The target is a bacterial plasmid stabilization protein, or possibly one domain of it, and the binder is a nanobody, numbered sequentially along its chain.

Target sequence: MYSLKIHKEALKFIQSRSVSEKKIIKTKLNLLTENPFTHPRLDIKKMKGEEGVFRLRSGKIRIIYQVKESELLILVITAGFRGDIYKK

Starting nanobody: QVQLQESGGGLVQAGGSLRVSCAASGRYGFNFDMAWFRQAPGKEREFLAAMDYIGDAKYGDSVRGRFTISRDYAKNSVDLQLDGLRPEDTAVYYCAAGRNPKDLTSPSGWAYWGQGTQVTVSS

Predicted starting complex, target first:
């Protein structure tokens, strides 16, 4: 099972969501710690051009994370809405 | 392994305030939920408040409106601000941590515990 760290700005974005949205995001993050590469209930895509970096989709929200397998660590790098997250 | 250390307890007069803090150490990441319980002599541990790792809080009925839980992710700590203290709030205050506990109000839902800090409220 993986440990999870969330960068400050990604955490701020998540914390500003509605109560119901935060519940859904937490459920999906908990599932991610079981298997960060694939899960039947998660919409995961490997990011092109960056090794070990993935995107989790939750409705309009995108969460970009890096998997450090040797450390059993998931590092959430950024979170945002679709149009905003790819500008960075 | 997670280790928890409470601090900030003490003696205070009724109507006063205290802030208790819990520092977490070890390799547990940010995906642990944290809680405060208390235990008065001869009583079972009572749920006070919890905060999940994304920042949502829940409070026990006996303390609603008087106690406030907050979390500092940079320090891996959780605090409980105790306001409007009464003599019946006298207890040992315990910090707890767990991974997605199913029953927040039951002590059995929490895997890691601190050693407690004494809060004494005089009349």
């Amino acid at each position: 099972m993986y440990s999870l760290k969330i960068h400050k700005e990604a955490l701020k974005f998540i914390q500003s969501r509605s109560v119901s949205e935060k519940k859904i995001i937490k459920t999906k993050l908990n599932l991610l710690t079981e298997n960060p590469f694939t899960h039947p209930r998660l919409d995961i895509k490997k990011m092109k051009g960056e090794e070990g970096v993935f995107r989790l989709r939750s409705g309009k929200i995108r969460i970009i994370y890096q998997v450090k397998e040797s450390e059993l660590l998931i590092l959430v790098i950024t979170a945002g809405f679709r149009g905003d997250i790819y500008k960075k | 392994q997670v280790q928890l250390q409470e601090s900030g307890g003490g003696l205070v007069q009724a109507g006063g305030s205290l802030r208790v803090s819990c520092a977490a150490s070890g390799r547990y990441g940010f995906n642990f939920d944290m809680a405060w319980f208390r235990q008065a002599p001869g009583k079972e541990r009572e749920f006070l408040a919890a905060m999940d790792y994304i920042g949502d809080a829940k409070y026990g009925d006996s303390v609603r409106g008087r106690f406030t839980i907050s979390r500092d992710y940079a320090k891996n700590s959780v605090d409980l601000q105790l306001d409007g203290l009464r003599p019946e709030d006298t207890a040992v205050y315990y910090c707890a941590a767990g991974r997605n506990p199913k029953d927040l109000t039951s002590p059995s839902g929490w895997a890691y515990w601190g050693q407690g800090t004494q809060v004494t409220v005089s009349s």

The site on the target combines an N-terminal segment, M1 to I6, which is largely strand, with a helical surface running from L11 to T33. Hydrophobic residues such as L4, I6, I14, I25 and L29 lie alongside the charged K22 and K26 and the polar Q15 and N30. In the starting model, the nanobody's CDR1 lies along the strand, CDR2 meets the helical surface, and CDR3 reaches the N-terminus.

All structures here are predicted, and each effect comes from comparing computed interfaces, with nothing measured. Every variant is built on the baseline, the best design up to that point, and compared with it.

With D52I+Y53H+G55D in CDR2, predicted binding is much weaker. The variant cannot be placed reliably, so only the old contacts offer clues. Binder D52 forms a salt bridge with target K26, while binder Y53 touches target L4, I6, K26 and L29 and hydrogen bonds to N30. Removing that charge and shrinking the ring together plausibly costs too much.

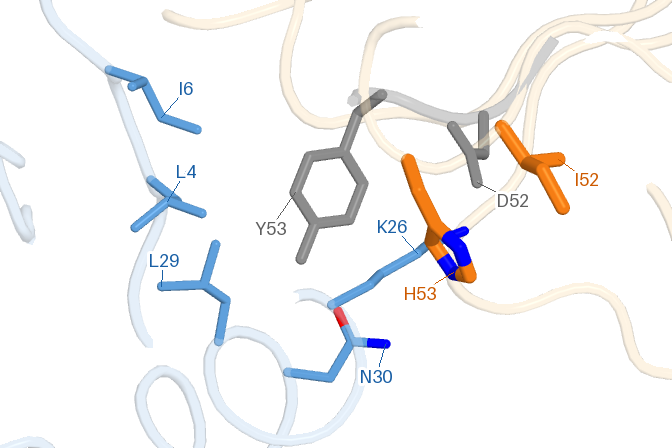
Y53H and D52I laid onto the earlier pose near target L4, I6, K26, L29 and N30, with old side chains gray, new ones orange and target residues blue. Throughout, dashed lines are the polar contacts of just the one model drawn; the description keeps to bonds found in a majority of the models.

Y53L+D56T+N100A ranks lower. Of the tyrosine's partners, leucine keeps only target K26, and threonine cannot reproduce binder D56's salt bridge to target K22. Binder Y28 picks up contacts with target M1 and Y2, apparently too little to compensate.

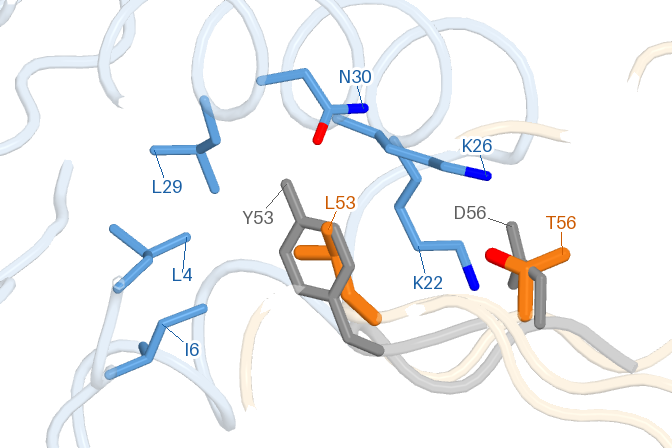
Y53L and D56T with target L4, I6, K22, K26, L29 and N30.

Computed binding goes down sharply with F30E+I54T+R99S, and no dependable pose emerges. The mutations disturb three areas at once: binder F30 lies along the target strand, I54 rests against target I14, K22 and K26, and R99 holds the target's N-terminus. Their effects cannot be separated.

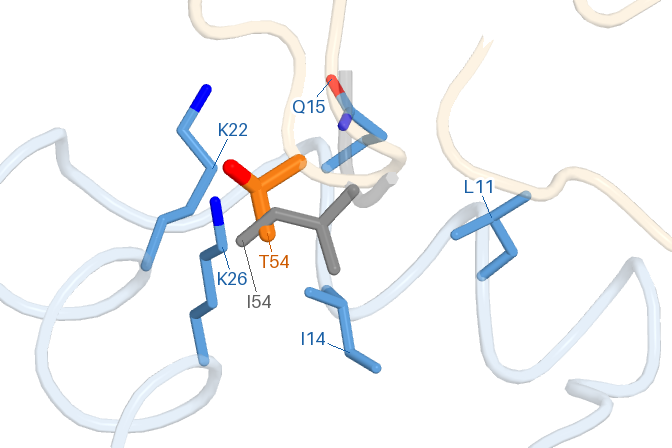
I54T with target L11, I14, Q15, K22 and K26.

F30N+N31L+Y53F is predicted to be deleterious. Binder position 30 loses its backbone hydrogen bond to target L4, although the leucine at 31 still touches that residue. Phenylalanine at 53 keeps much of the hydrophobic contact but has no hydroxyl to offer target N30. Either lost bond could contribute.

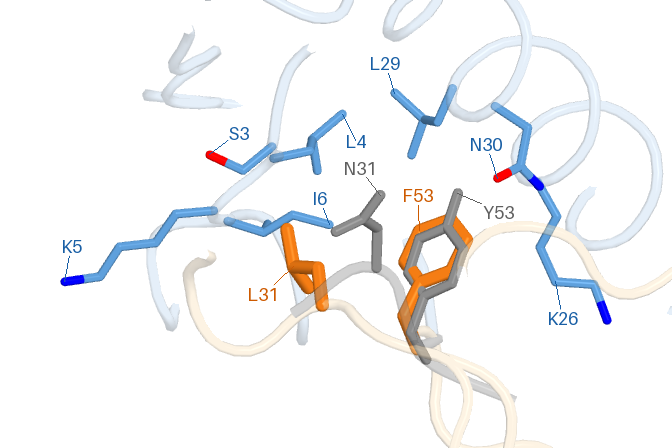
Y53F and N31L with the target strand from S3 to I6, plus K26, L29 and N30.

For D56V+N100A, predicted binding is weaker. Valine removes the charge that pairs with target K22, and alanine replaces a CDR3 asparagine that only grazes target K26 and N30. The pose is too uncertain to show which matters.

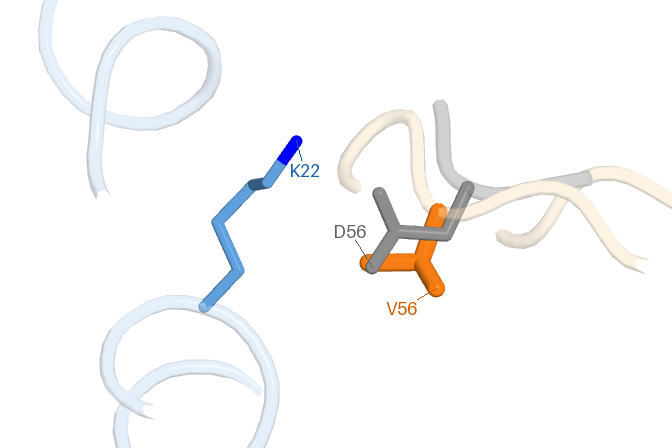
D56V beside target K22.

I54L+D56V+K102Y ranks higher and becomes the baseline. Binder L54 sits against target I14, I25 and K26, reaching I25 where the isoleucine did not. Binder V56 keeps contact with target K22 without a salt bridge, and framework Y73 gains a hydrogen bond to target Q15. Binder Y102 makes no lasting contact. A better hydrophobic fit at 54 is a reasonable inference, though no mutation is isolated. Evidently the charge at 56 is dispensable in this combination.

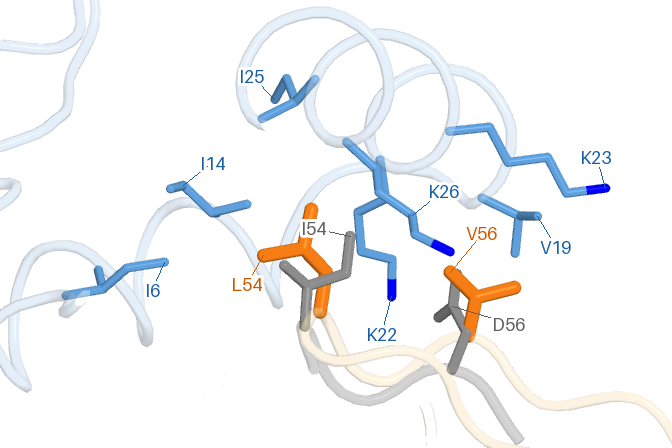
I54L and D56V among target I14, K22, I25 and K26.

With D33N+N100D, computed binding goes down steeply. Asparagine is nearly the same shape as binder D33 but is neutral, and the salt bridge to target K26 fades to a glancing contact. The new aspartate at 100 stays peripheral and forms no replacement. This suggests that the lysine needs a precisely placed charge.

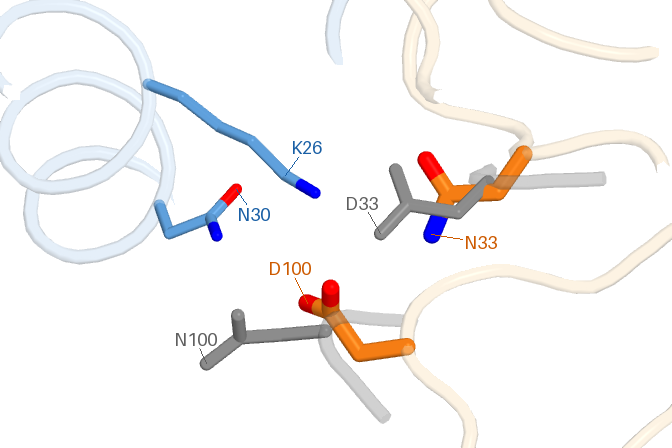
N100D and D33N with target K26 and N30.

F30S+N31G+Y53F ranks far lower. Binder S30 hydrogen bonds to the backbone of target I6, and binder R27 to target S3, but the old backbone bond to L4 disappears and glycine hardly reaches that residue. Binder F53 touches more hydrophobic residues than the baseline tyrosine, yet loses the bond to target N30.

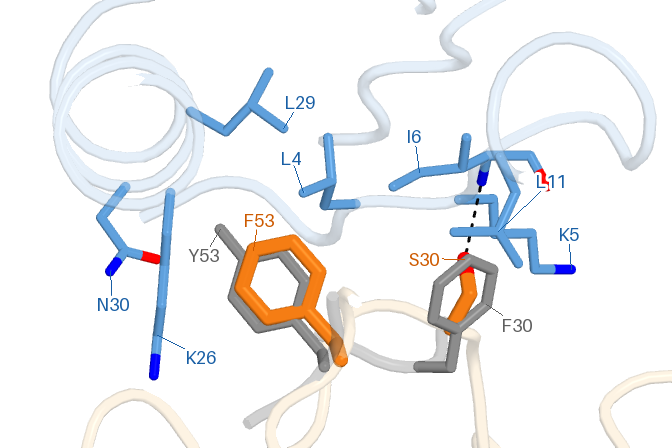
Y53F and F30S with target L4, K5, I6, L11, K26, L29 and N30.

Predicted binding is weaker for F30Y+G55L. Binder Y30 preserves the backbone bond to target L4 but gives up the phenylalanine's contacts with K5, I6 and L11. Binder L55 now leans on target Q15, while binder Y73 loses its hydrogen bond there, perhaps because the leucine crowds it.

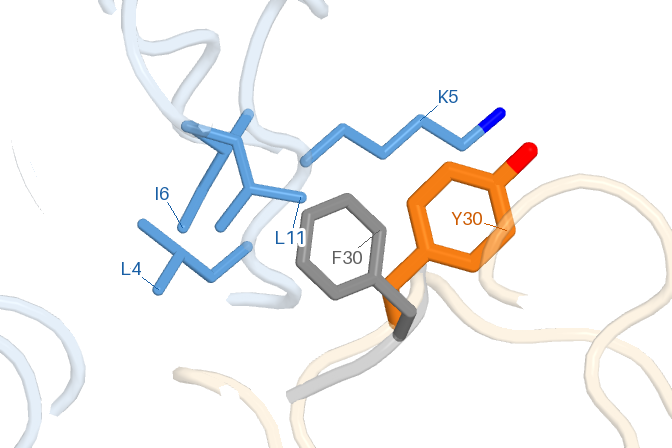
F30Y with target L4, K5, I6 and L11.

Y28A+N31R+R99K is predicted to be strongly deleterious. Binder R31 makes a backbone bond to target L4 and touches I6, but lysine at 99 trades the arginine's hold on target M1 and Y2 for a hydrogen bond to S3. The bond from binder Y73 to target Q15 also goes. Adding positive charge near a lysine-rich surface may hurt, but the contacts do not single out a cause.

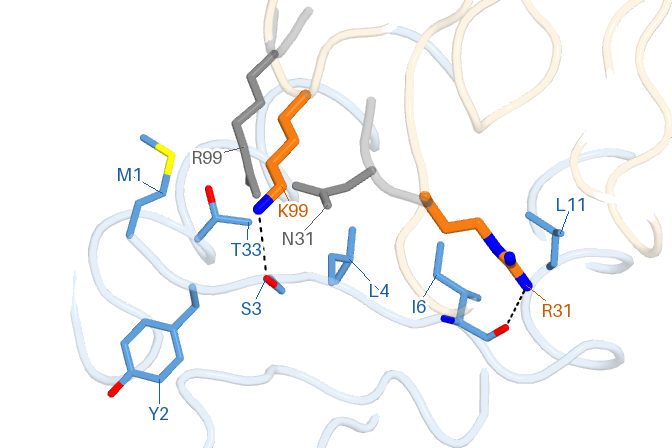
N31R and R99K with target M1, Y2, S3, L4 and I6.

For F30H+L54R, computed binding goes down a long way, leaving no trustworthy pose. Arginine would bring a positive charge to where leucine meets target I14 and I25, close to K22 and K26, which looks a poor match. The histidine at 30 may share the blame.

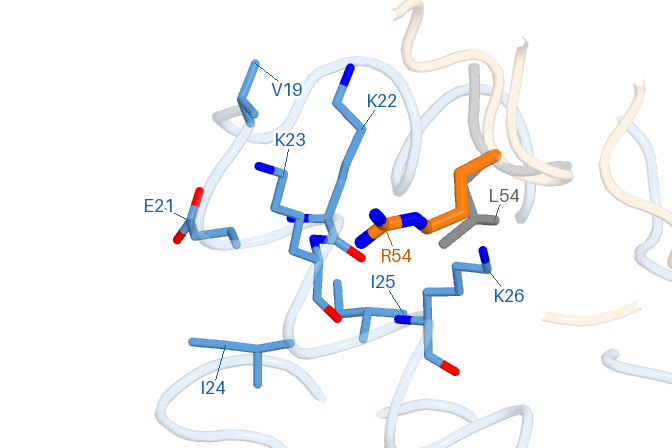
L54R laid onto the earlier pose, beside target K22, I25 and K26.

Y53Q+G55S ranks much lower, and its placement is uncertain. Glutamine can hydrogen bond, but lacks the broad ring that binder Y53 sets against target L4 and K26. Polarity alone is probably insufficient here, although serine could also disturb the loop by replacing a flexible glycine.

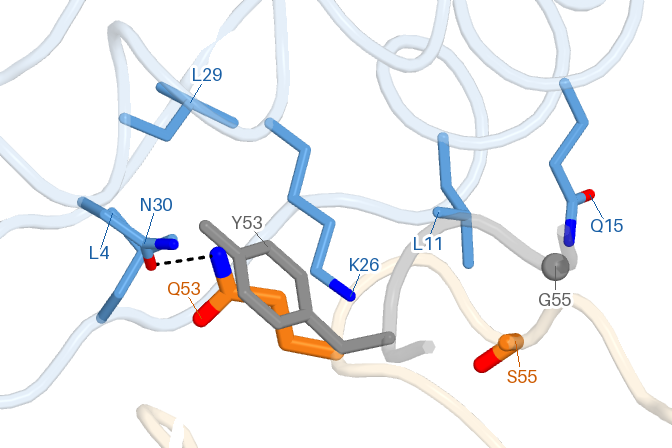
Y53Q and G55S with target L4, Q15, K26, L29 and N30.

With Y28A+L54W, predicted binding is far weaker, and again the nanobody finds no reliable position. Binder Y28 has no persistent target contact in this baseline, so suspicion falls on the tryptophan, which may be too bulky for the space by target I14 and I25.

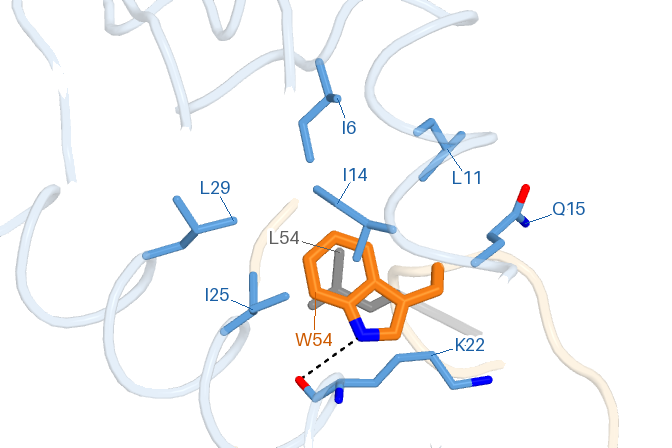
L54W with target I6, I14, K22, I25 and L29.

N31G+A57P+T105S is predicted to be deleterious. Without a side chain, binder position 31 only brushes target L4, and binder Y73 loses its bond to target Q15. Positions 57 and 105 make no steady contact before or after, so any effect of theirs is probably on loop shape.

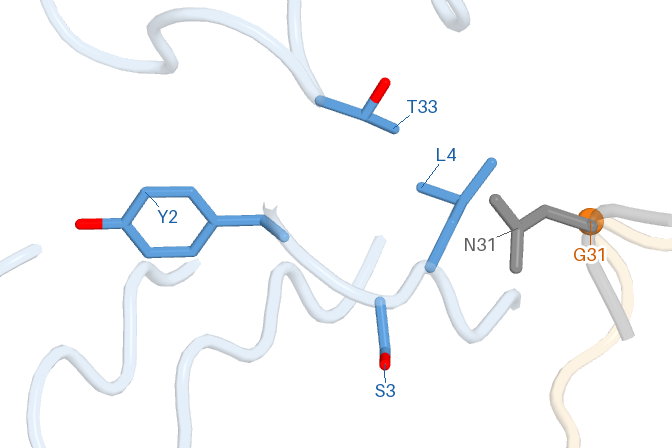
N31G with target Y2, S3, L4 and T33.

Computed binding goes up with F30E+N31S, and both mutations join the baseline. Binder S31 touches target L4 and hydrogen bonds to its backbone, a polar attachment that position 30 used to provide. Binder E30 merely skims target K5, with no salt bridge, and Y73 loses its bond to target Q15. In this model, binder N100 also hydrogen bonds to target N30. These new bonds may outweigh the lost phenylalanine contacts, but neither mutation can be credited alone.

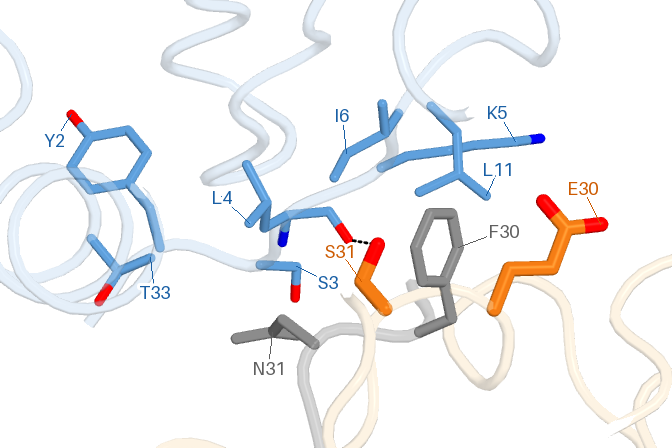
F30E and N31S along target S3, L4, K5 and I6.

Y53F+N100A ranks far lower. Both of the original side chains hydrogen bond to target N30, and neither replacement can. Binder F53 adds contact with target L29 and a backbone bond to Q15, while binder S31 loses its close fit against target L4. Leaving target N30 without either partner is the likely problem.

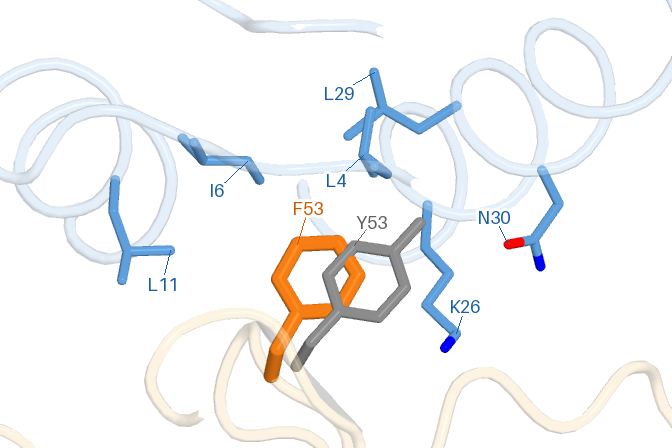
Y53F with target L4, I6, L11, K26, L29 and N30.

Predicted binding is much weaker with E30S+Y53F+P101V. Binder S30 gains a hydrogen bond to the backbone of target L4, and V101 stays clear of the target. Binder F53 covers the hydrophobic patch but loses the bond to target N30, and this time the loss in rank comes with binder N100 still present.

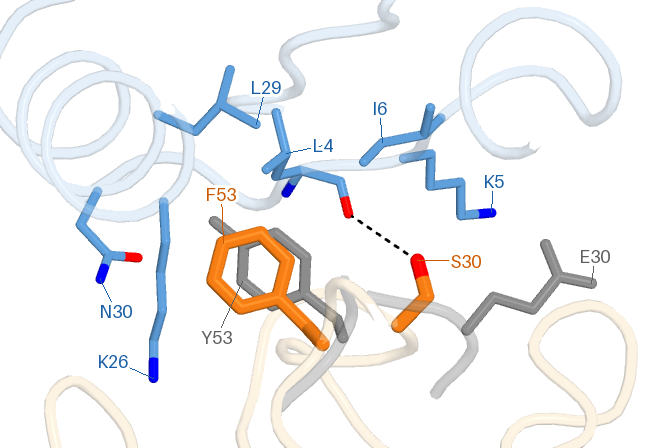
Y53F and E30S with target L4, K5, I6, K26, L29 and N30.

Y53F+S108E is predicted to be strongly deleterious. Binder position 108 has no stable contact with either side chain, so this comes close to testing the tyrosine hydroxyl alone. The ring keeps target L4, I6 and K26 and adds L29, which points to the missing bond with N30, though an indirect effect of the glutamate remains possible.

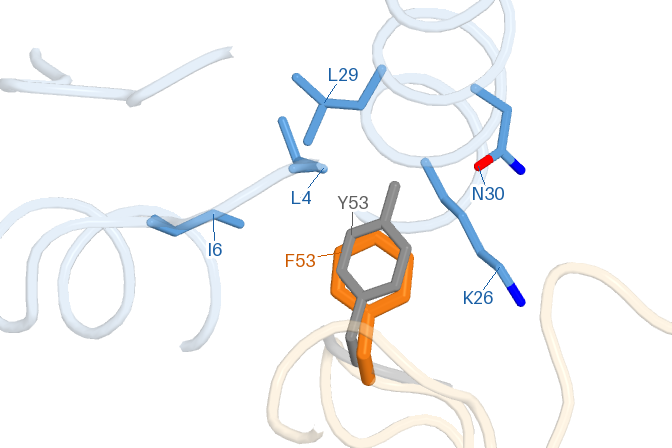
Y53F beside target L4, I6, K26, L29 and N30.

With Y53F+N100A+P101V, computed binding goes down markedly. Binder A100 still touches target N30, and V101 just reaches target K26, but both hydrogen bonds to N30 are gone. Nonpolar contact seems a poor substitute for pairing with that amide.

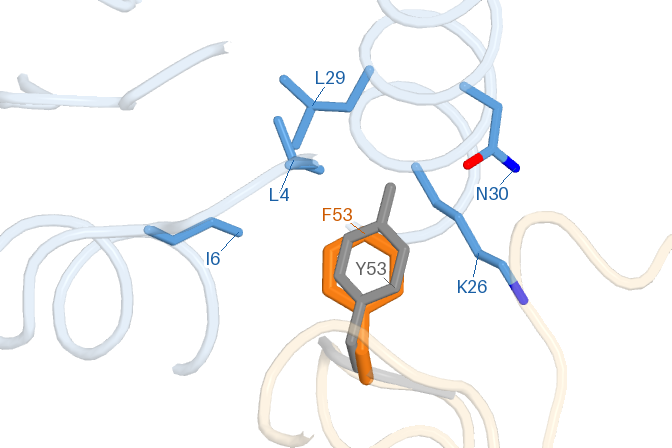
Y53F against target L4, I6, K26, L29 and N30.

The best design overall is therefore the baseline carrying F30E+N31S+I54L+D56V+K102Y. It ranks far higher than the starting nanobody, and its predicted interface is moderately confident.

Final nanobody: QVQLQESGGGLVQAGGSLRVSCAASGRYGESFDMAWFRQAPGKEREFLAAMDYLGVAKYGDSVRGRFTISRDYAKNSVDLQLDGLRPEDTAVYYCAAGRNPYDLTSPSGWAYWGQGTQVTVSS

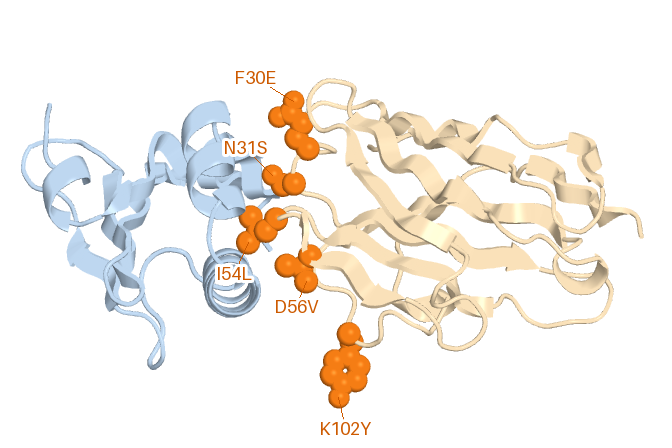
The whole final complex, with the target pale blue, the binder pale orange and side chains that differ from the start as orange spheres.

For this target, the predictions favor a tyrosine at binder position 53, with its ring against target L4, I6 and K26 and its hydroxyl available to N30. Every variant replacing it ranks lower, although each carries other mutations too. Binder N100 gives target N30 a second polar partner, and the aspartates at 33 and 52 flank target K26 with salt bridges. At 54, the models favor a medium-sized aliphatic side chain, with leucine fitting among target I14, K22, I25 and K26.

Toward the edges, the favored arrangement has a small hydrogen-bonding residue at binder 31 facing the backbone of target L4, with binder Y28 against target S3 and Y73 against target L11 and Q15. Position 30 need not be aromatic when serine is beside it, and valine can serve at 56 alongside L54. The predictions argue against removing the polar partners of target N30, neutralizing the acids around K26, putting glycine at binder 31, or placing a very bulky or positively charged side chain at 54.